Q: Which surface of the target does this minibinder cover?

A: It covers the N-terminal loops and a nearby arginine-rich stretch of (S)-2-hydroxy-acid oxidase from Sphingopyxis macrogoltabida, possibly just one domain of the enzyme. All structures and outcomes here are computed predictions, with no binding measured.

Q: The target sequence is: MKGRPPSWNPFAGLYPHTWTEVIEFGSKGRLGMPAAVRRRLTWFESATAQGLLATLEPNGRAKLDAWEDHGNEVVQLVRKAIDAASSGKSDMALAALDRYLHISVEDNGRLVAPSNMVSHLDPTGTGKARVVVRDDELWLWSEIKWEAERKDRLALLHRQ

The starting binder, our first baseline, is: MSRRERERRRERVAERAVEFAGDEEFLDRAYEIEVRVLEEVGEGDPERIAEVYADRLNRLVDEFLRRR

Predicted complex (target, then binder):
């Protein structure tokens, strides 16, 4: 057994539903999901077979879900967006098609983010994203946006 | 036991363990516990991982308190 890492603390394992850390994009948009992230999700291990649904949200965020659980719902949403485009609402349809992405997951927990997802999460090219786990949900954030909100929360605490 | 009751129990374990957070032997023992719990439980059951870890960490705290 490897020795204890210097930064390890005994309390993190008591919190099964909450985690955050910075992760870095690898080559071709690869993102490795750390073990600390994966162990806090009931569904991530099973997602390797069918991949993930990435839903791009405003303010540099993306929600990740198991494709198996949500794929049919997304197919229906995309079909409706295509139908709307045929009726002359084409910009809304294009936005819907860009919003929902099917992401493969490698056995080691690494995913391949397509270029529009990378641009969404890292518009300034820092090479970083913020992973957030809360209540069995997996989110990726732009690290710049995450840090801006963290600073706001800290400023509120200092007003006391 | 409800989720909230399990959370409060884990918080009590954390409070008890704080005293030993700087003790290198305690930290080495607690790390070994976490590694074994992850191996035994596996992924997919975060509540179970935390529950087993909390139980074993709590017993480690009991052991260290008896040494004082």
């Amino acid at each position: 057994m490897k020795g204890r890492p210097p930064s390890w603390n005994p309390f993190a394992g008591l919190y099964p539903h909450t985690w955050t850390e910075v992760i870095e994009f690898g080559s071709k948009g690869r993102l490795g999901m750390p073990a600390a992230v994966r162990r806090r999700l009931t569904w991530f291990e099973s997602a390797t077979a069918q991949g993930l649904l990435a839903t791009l949200e405003p303010n540099g965020r993306a929600k990740l879900d198991a494709w198996e659980d949500h794929g049919n719902e997304v197919v229906q949403l995309v079909r409706k967006a295509i139908d709307a485009a045929s009726s002359g609402k084409s910009d809304m349809a294009l936005a819907a098609l860009d919003r929902y992405l099917h992401i493969s997951v490698e056995d080691n927990g690494r995913l391949v983010a397509p270029s529009n997802m990378v641009s969404h999460l890292d518009p300034t090219g820092t090479g970083k994203a913020r992973v957030v786990v809360r209540d069995d949900e997996l989110w990726l954030w732009s690290e710049i946006k995450w840090e801006a909100e963290r600073k706001d929360r800290l400023a509120l605490l200092h007003r006391q | 036991m409800s989720r909230r009751e399990r959370e409060r129990r884990r918080e009590r374990v954390a409070e008890r363990a704080v005293e030993f957070a700087g003790d290198e032997e305690f930290l080495d023992r607690a790390y070994e516990i976490e590694v074994r719990v992850l191996e035994e439980v596996g992924e997919g059951d975060p509540e179970r991982i935390a529950e087993v870890y909390a139980d074993r960490l709590n017993r480690l705290v009991d052991e260290f308190l008896r040494r004082r």

In the binder's first helix, A17 only grazes target F11. Is binding preserved in the A17L candidate?

A: Preserved and improved, by prediction. Leucine rests against target P10 and F11, probably filling hydrophobic space that alanine leaves open. Although binder L57 loosens from target L14, A17L joins the baseline.

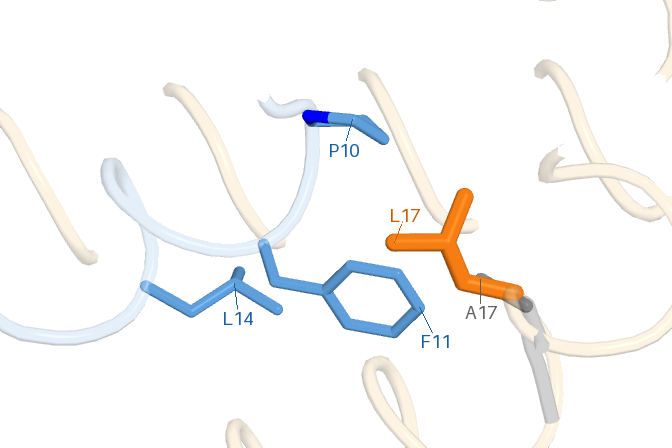
A17L beside target P10, F11 and L14, with the old side chain gray, the new one orange and target residues blue. The close-ups each come from a single predicted structure, whose polar contacts are dashed; a bond that most other predictions lack is treated as absent in the text.

Q: E24, in the binder's second helix, forms a salt bridge with target R4. Would E24L be a gain or a loss?

A: A predicted loss. Leucine merely brushes R4 and cannot pair with its charge, which likely explains the decline.

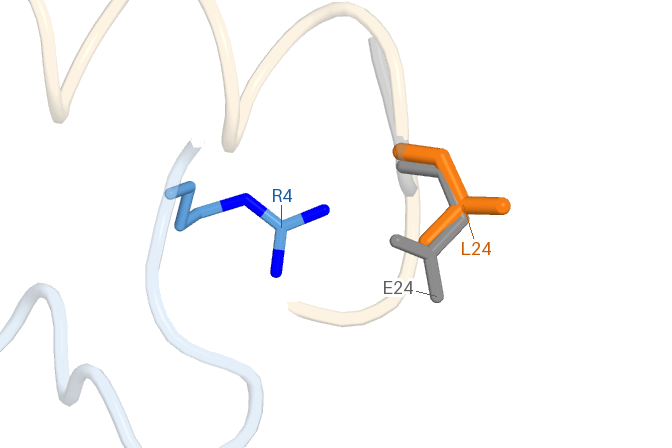
E24L with target R4.

Q: Binder L57, in the third helix, lightly touches target P10 and L14. What happens if we go with L57R?

A: Predicted binding gets much weaker. Arginine hydrogen-bonds to the P10 backbone, but binder L17 loses its contact with P10. A long, charged side chain seems to disturb this hydrophobic patch.

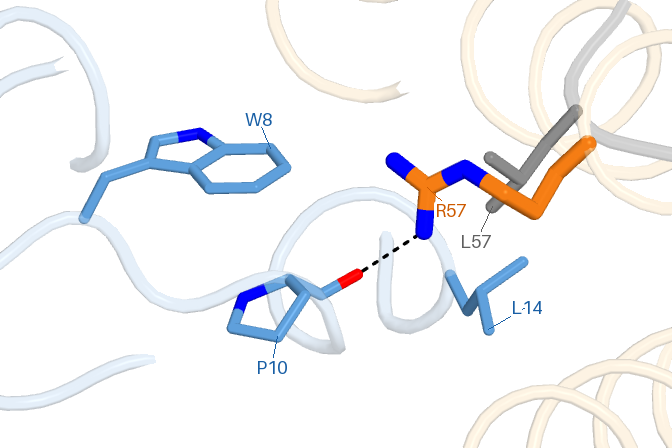
L57R near target W8, P10 and L14.

Q: Binder L27, in the second helix, lies against target R4 and P10. Does binding hold up with L27W?

A: No, it's predicted to fall. Tryptophan adds target W8, but binder L17 and A21 lose P10 and F11, respectively. The large ring may crowd its neighbors off the target.

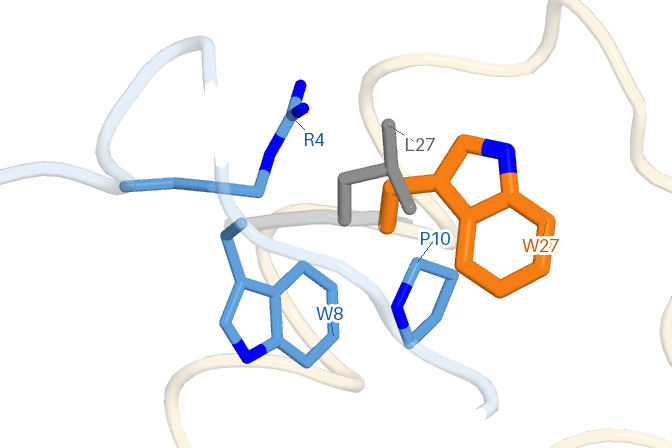
L27W with target R4, W8 and P10.

Q: Binder L17 sits against target P10 and F11. Is the substitution L17F a gain or a loss?

A: A loss, in the model. Phenylalanine also reaches target L14, but binder V13 loses that same partner. The site appears to suit something larger than alanine yet less bulky than an aromatic ring.

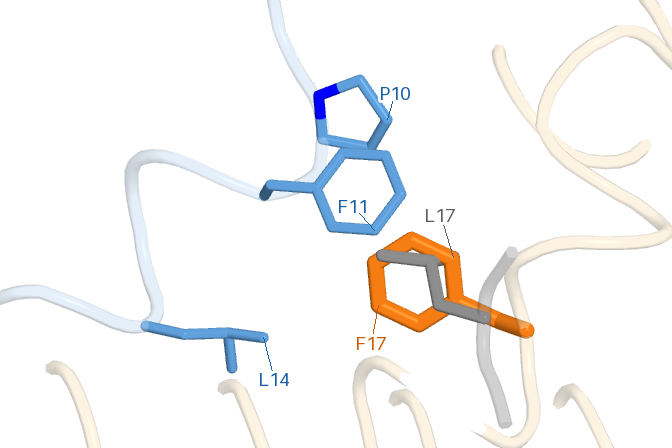
L17F with target P10, F11 and L14.

Q: E34, in the binder's second helix, touches target W8 and R39, hydrogen-bonding to the first and forming a salt bridge with the second. What happens with E34Q?

A: Computed binding drops sharply. Glutamine keeps the W8 hydrogen bond but lets go of R39, and binder E43 loses its salt bridge to target R38. With similar size but no charge, it suggests that the charge matters.

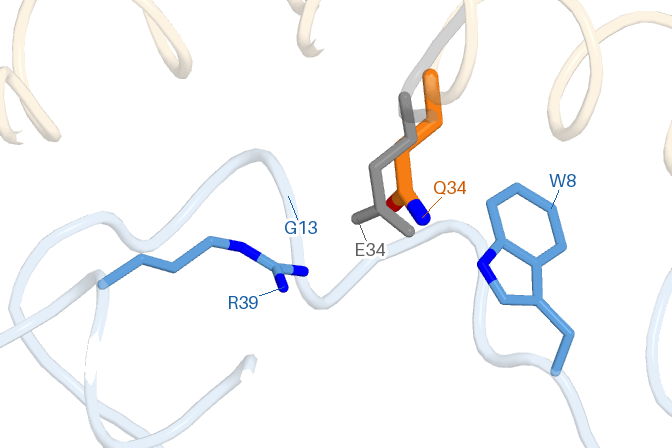
E34Q near target W8, G13 and R39.

Q: P46, early in the binder's third helix, nestles among target P16, R40, L41 and T42. Is binding preserved with P46I?

A: No, the prediction is weaker binding. Isoleucine touches P16, R39 and R40 but gives up L41 and T42, and the salt bridges to R38 and R39 disappear. Proline's compact ring probably fits this niche better.

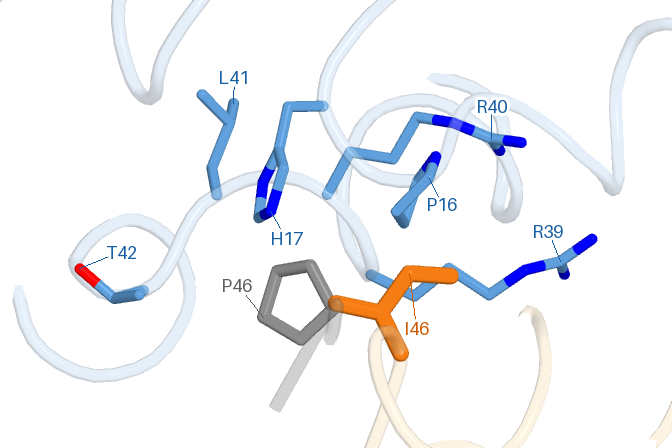
P46I among target P16, H17, R39, R40, L41 and T42.

Q: Back at binder E34, the partner of target W8 and R39, would E34M be a gain or a loss?

A: A large predicted loss. Methionine still leans on W8 but makes neither the hydrogen bond nor the salt bridge. Hydrophobic contact apparently cannot replace the carboxylate.

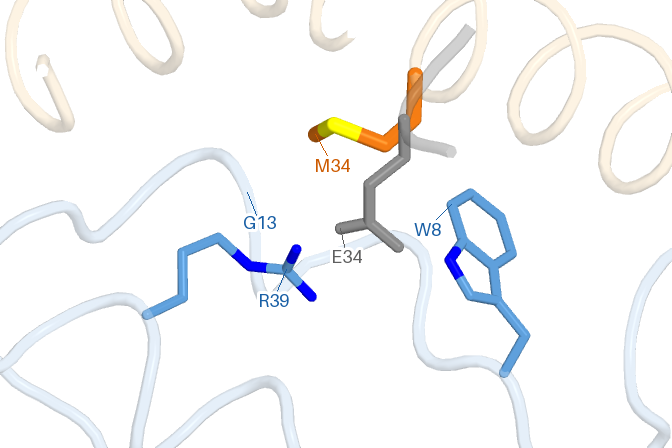
E34M near target W8, G13 and R39.

Q: What happens if binder P46, in its niche between target P16 and T42, takes the substitution P46L?

A: Binding is expected to be far weaker. Leucine contacts only R39 and R40, and the salt bridges to R38 and R39 again go missing. It probably cannot settle where proline does.

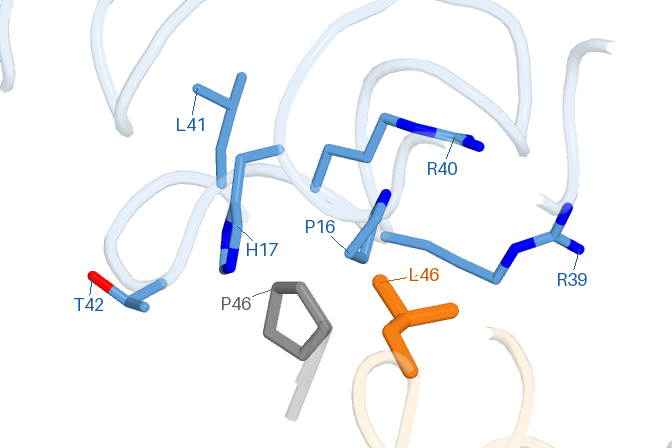
P46L among target P16, H17, R39, R40, L41 and T42.

Q: Binder E34 links target W8 and R39. Is binding preserved in the E34D candidate?

A: Preserved and improved, according to the model, so E34D joins A17L in the baseline. Aspartate keeps both the hydrogen bond and the salt bridge. The shorter side chain may hold the charge with less flexibility, though no new contact explains the gain.

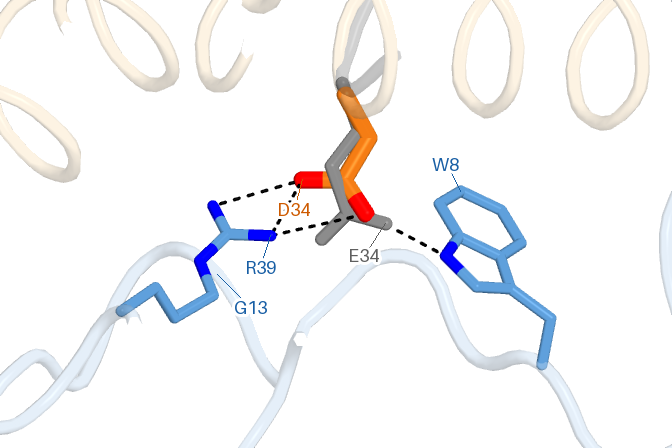
E34D near target W8, G13 and R39.

Q: A50, in the binder's third helix, rests against target P16. Would A50R be a gain or a loss?

A: A heavy loss, as modelled. Arginine extends to target Y15, but binder R10 loses P16 and binder E43 loses R38. The helix probably lies too close to the target here for a long side chain.

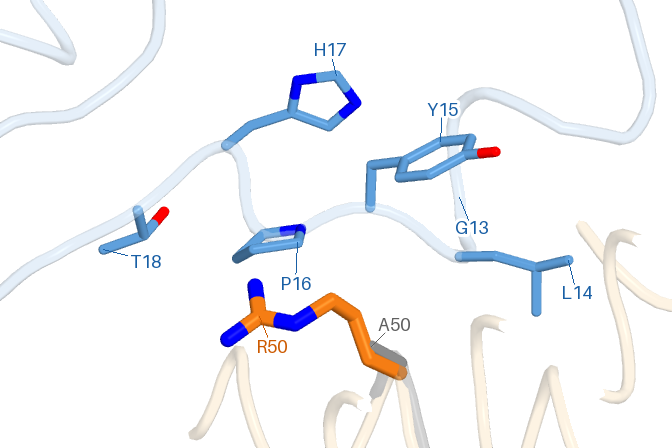
A50R by target Y15, P16 and neighboring residues, with the old binder laid onto the new pose.

Q: And what happens at that contact between binder A50 and target P16 if we choose A50M?

A: Predicted binding gets much weaker. Methionine also reaches Y15, and the same neighboring contacts vanish. Since it is uncharged, size looks like the shared problem.

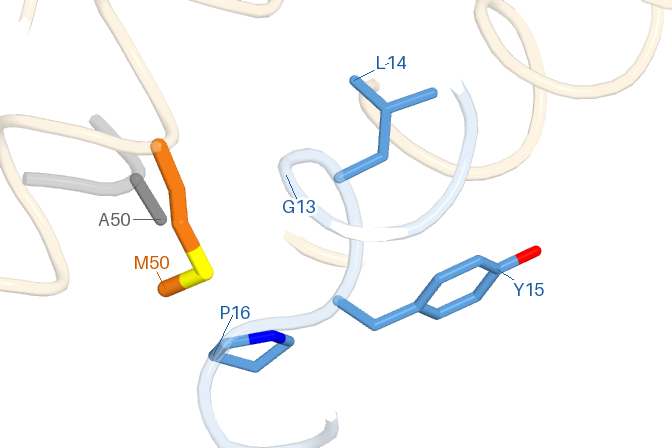
A50M by target G13, L14, Y15 and P16.

Q: E43, in a binder loop, forms a salt bridge with target R38 but also sits near the like-charged target E45. Is binding preserved with E43K?

A: No, the model has it reduced. Lysine only skims R39, and binder D34 switches its salt bridge from R39 to R40. Pairing with R38 seems to be worth more than relieving any repulsion from E45.

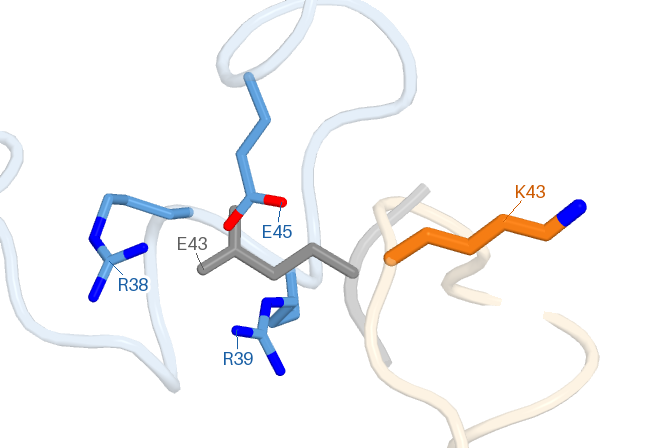
E43K near target R38, R39 and E45.

Q: Binder I49, in the third helix, touches target R39. Is I49W a gain or a loss?

A: A computed loss. Tryptophan spreads across target G13, P16, R39 and R40, while binder P46 loses R39 and L41. The added bulk may unseat the proline.

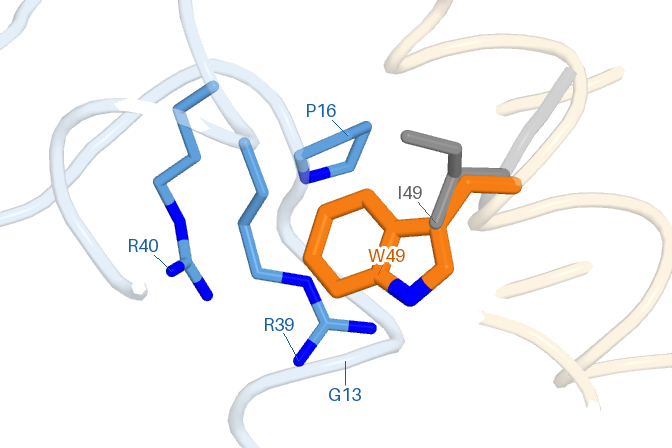
I49W with target G13, P16, R39 and R40.

Q: In this baseline, binder P46 contacts target P16 and the stretch from R39 to T42. What happens with P46V?

A: Predicted binding weakens greatly. Valine misses L41 and T42, and the salt bridges to R38 and R39 break. Valine is close to proline in size, so the ring's shape or its restraint on the backbone is probably what counts.

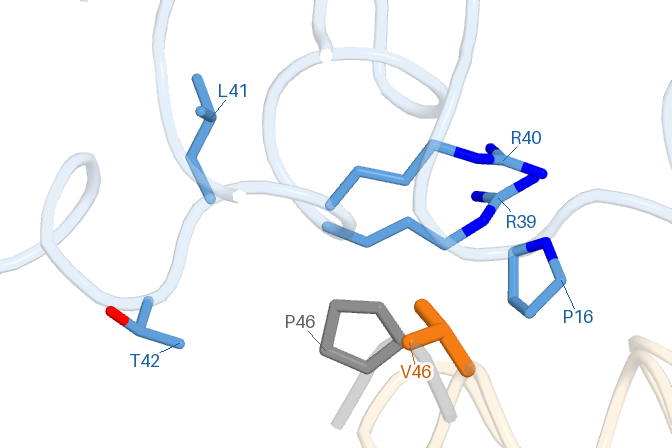
P46V among target P16, R39, R40, L41 and T42.

Q: E11, in the binder's first helix, lies against target Y15 and hydrogen-bonds to it. Is binding preserved with E11R?

A: Yes, essentially preserved in the prediction, and the baseline keeps E11. Arginine makes no lasting contact with the target, suggesting that the Y15 interaction contributes little.

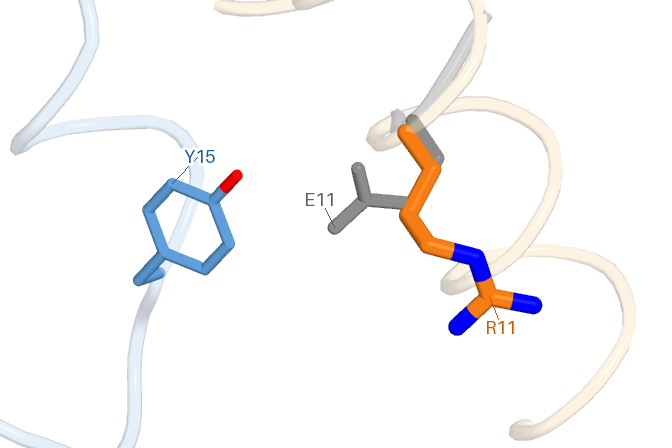
E11R with target Y15.

Q: Which design comes out best overall?

A: The one carrying A17L/E34D, predicted to bind far better than the start, with a confidently modelled interface.

Its sequence is: MSRRERERRRERVAERLVEFAGDEEFLDRAYEIDVRVLEEVGEGDPERIAEVYADRLNRLVDEFLRRR

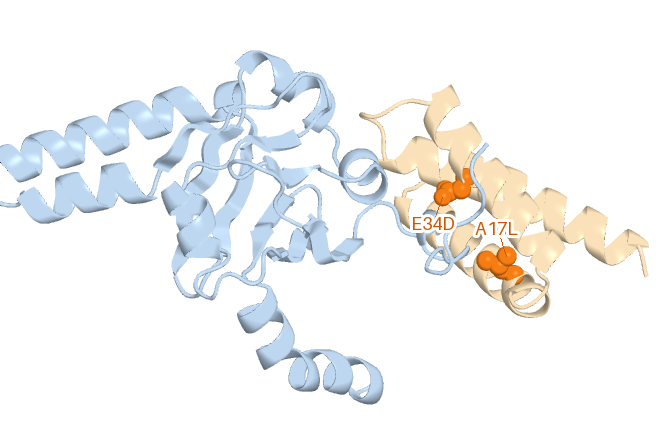
The final complex, with the target pale blue, the binder pale orange and the side chains that differ from the start as orange spheres.

Q: What does this target want from a binder?

A: The predictions favor acidic side chains facing the target's arginines: binder E24 for R4, E43 for R38, and position 34 for R39 and W8, where aspartate does best. Around target P10, F11 and L14, they favor moderate hydrophobic bulk, with leucine at binder positions 17, 27 and 57. Binder Y31 and Y53 also line the interface, though neither is varied here.

Near target P16, they favor a close fit, with proline at binder position 46, alanine at 50 and isoleucine at 49. Position 11 appears more tolerant.

They disfavor removing or reversing the charges at 24, 34 and 43, placing arginine at 57, replacing the proline, lengthening residue 50, or adding aromatic rings at 17, 27 or 49. A larger side chain often touches more of the target while costing its neighbors their contacts.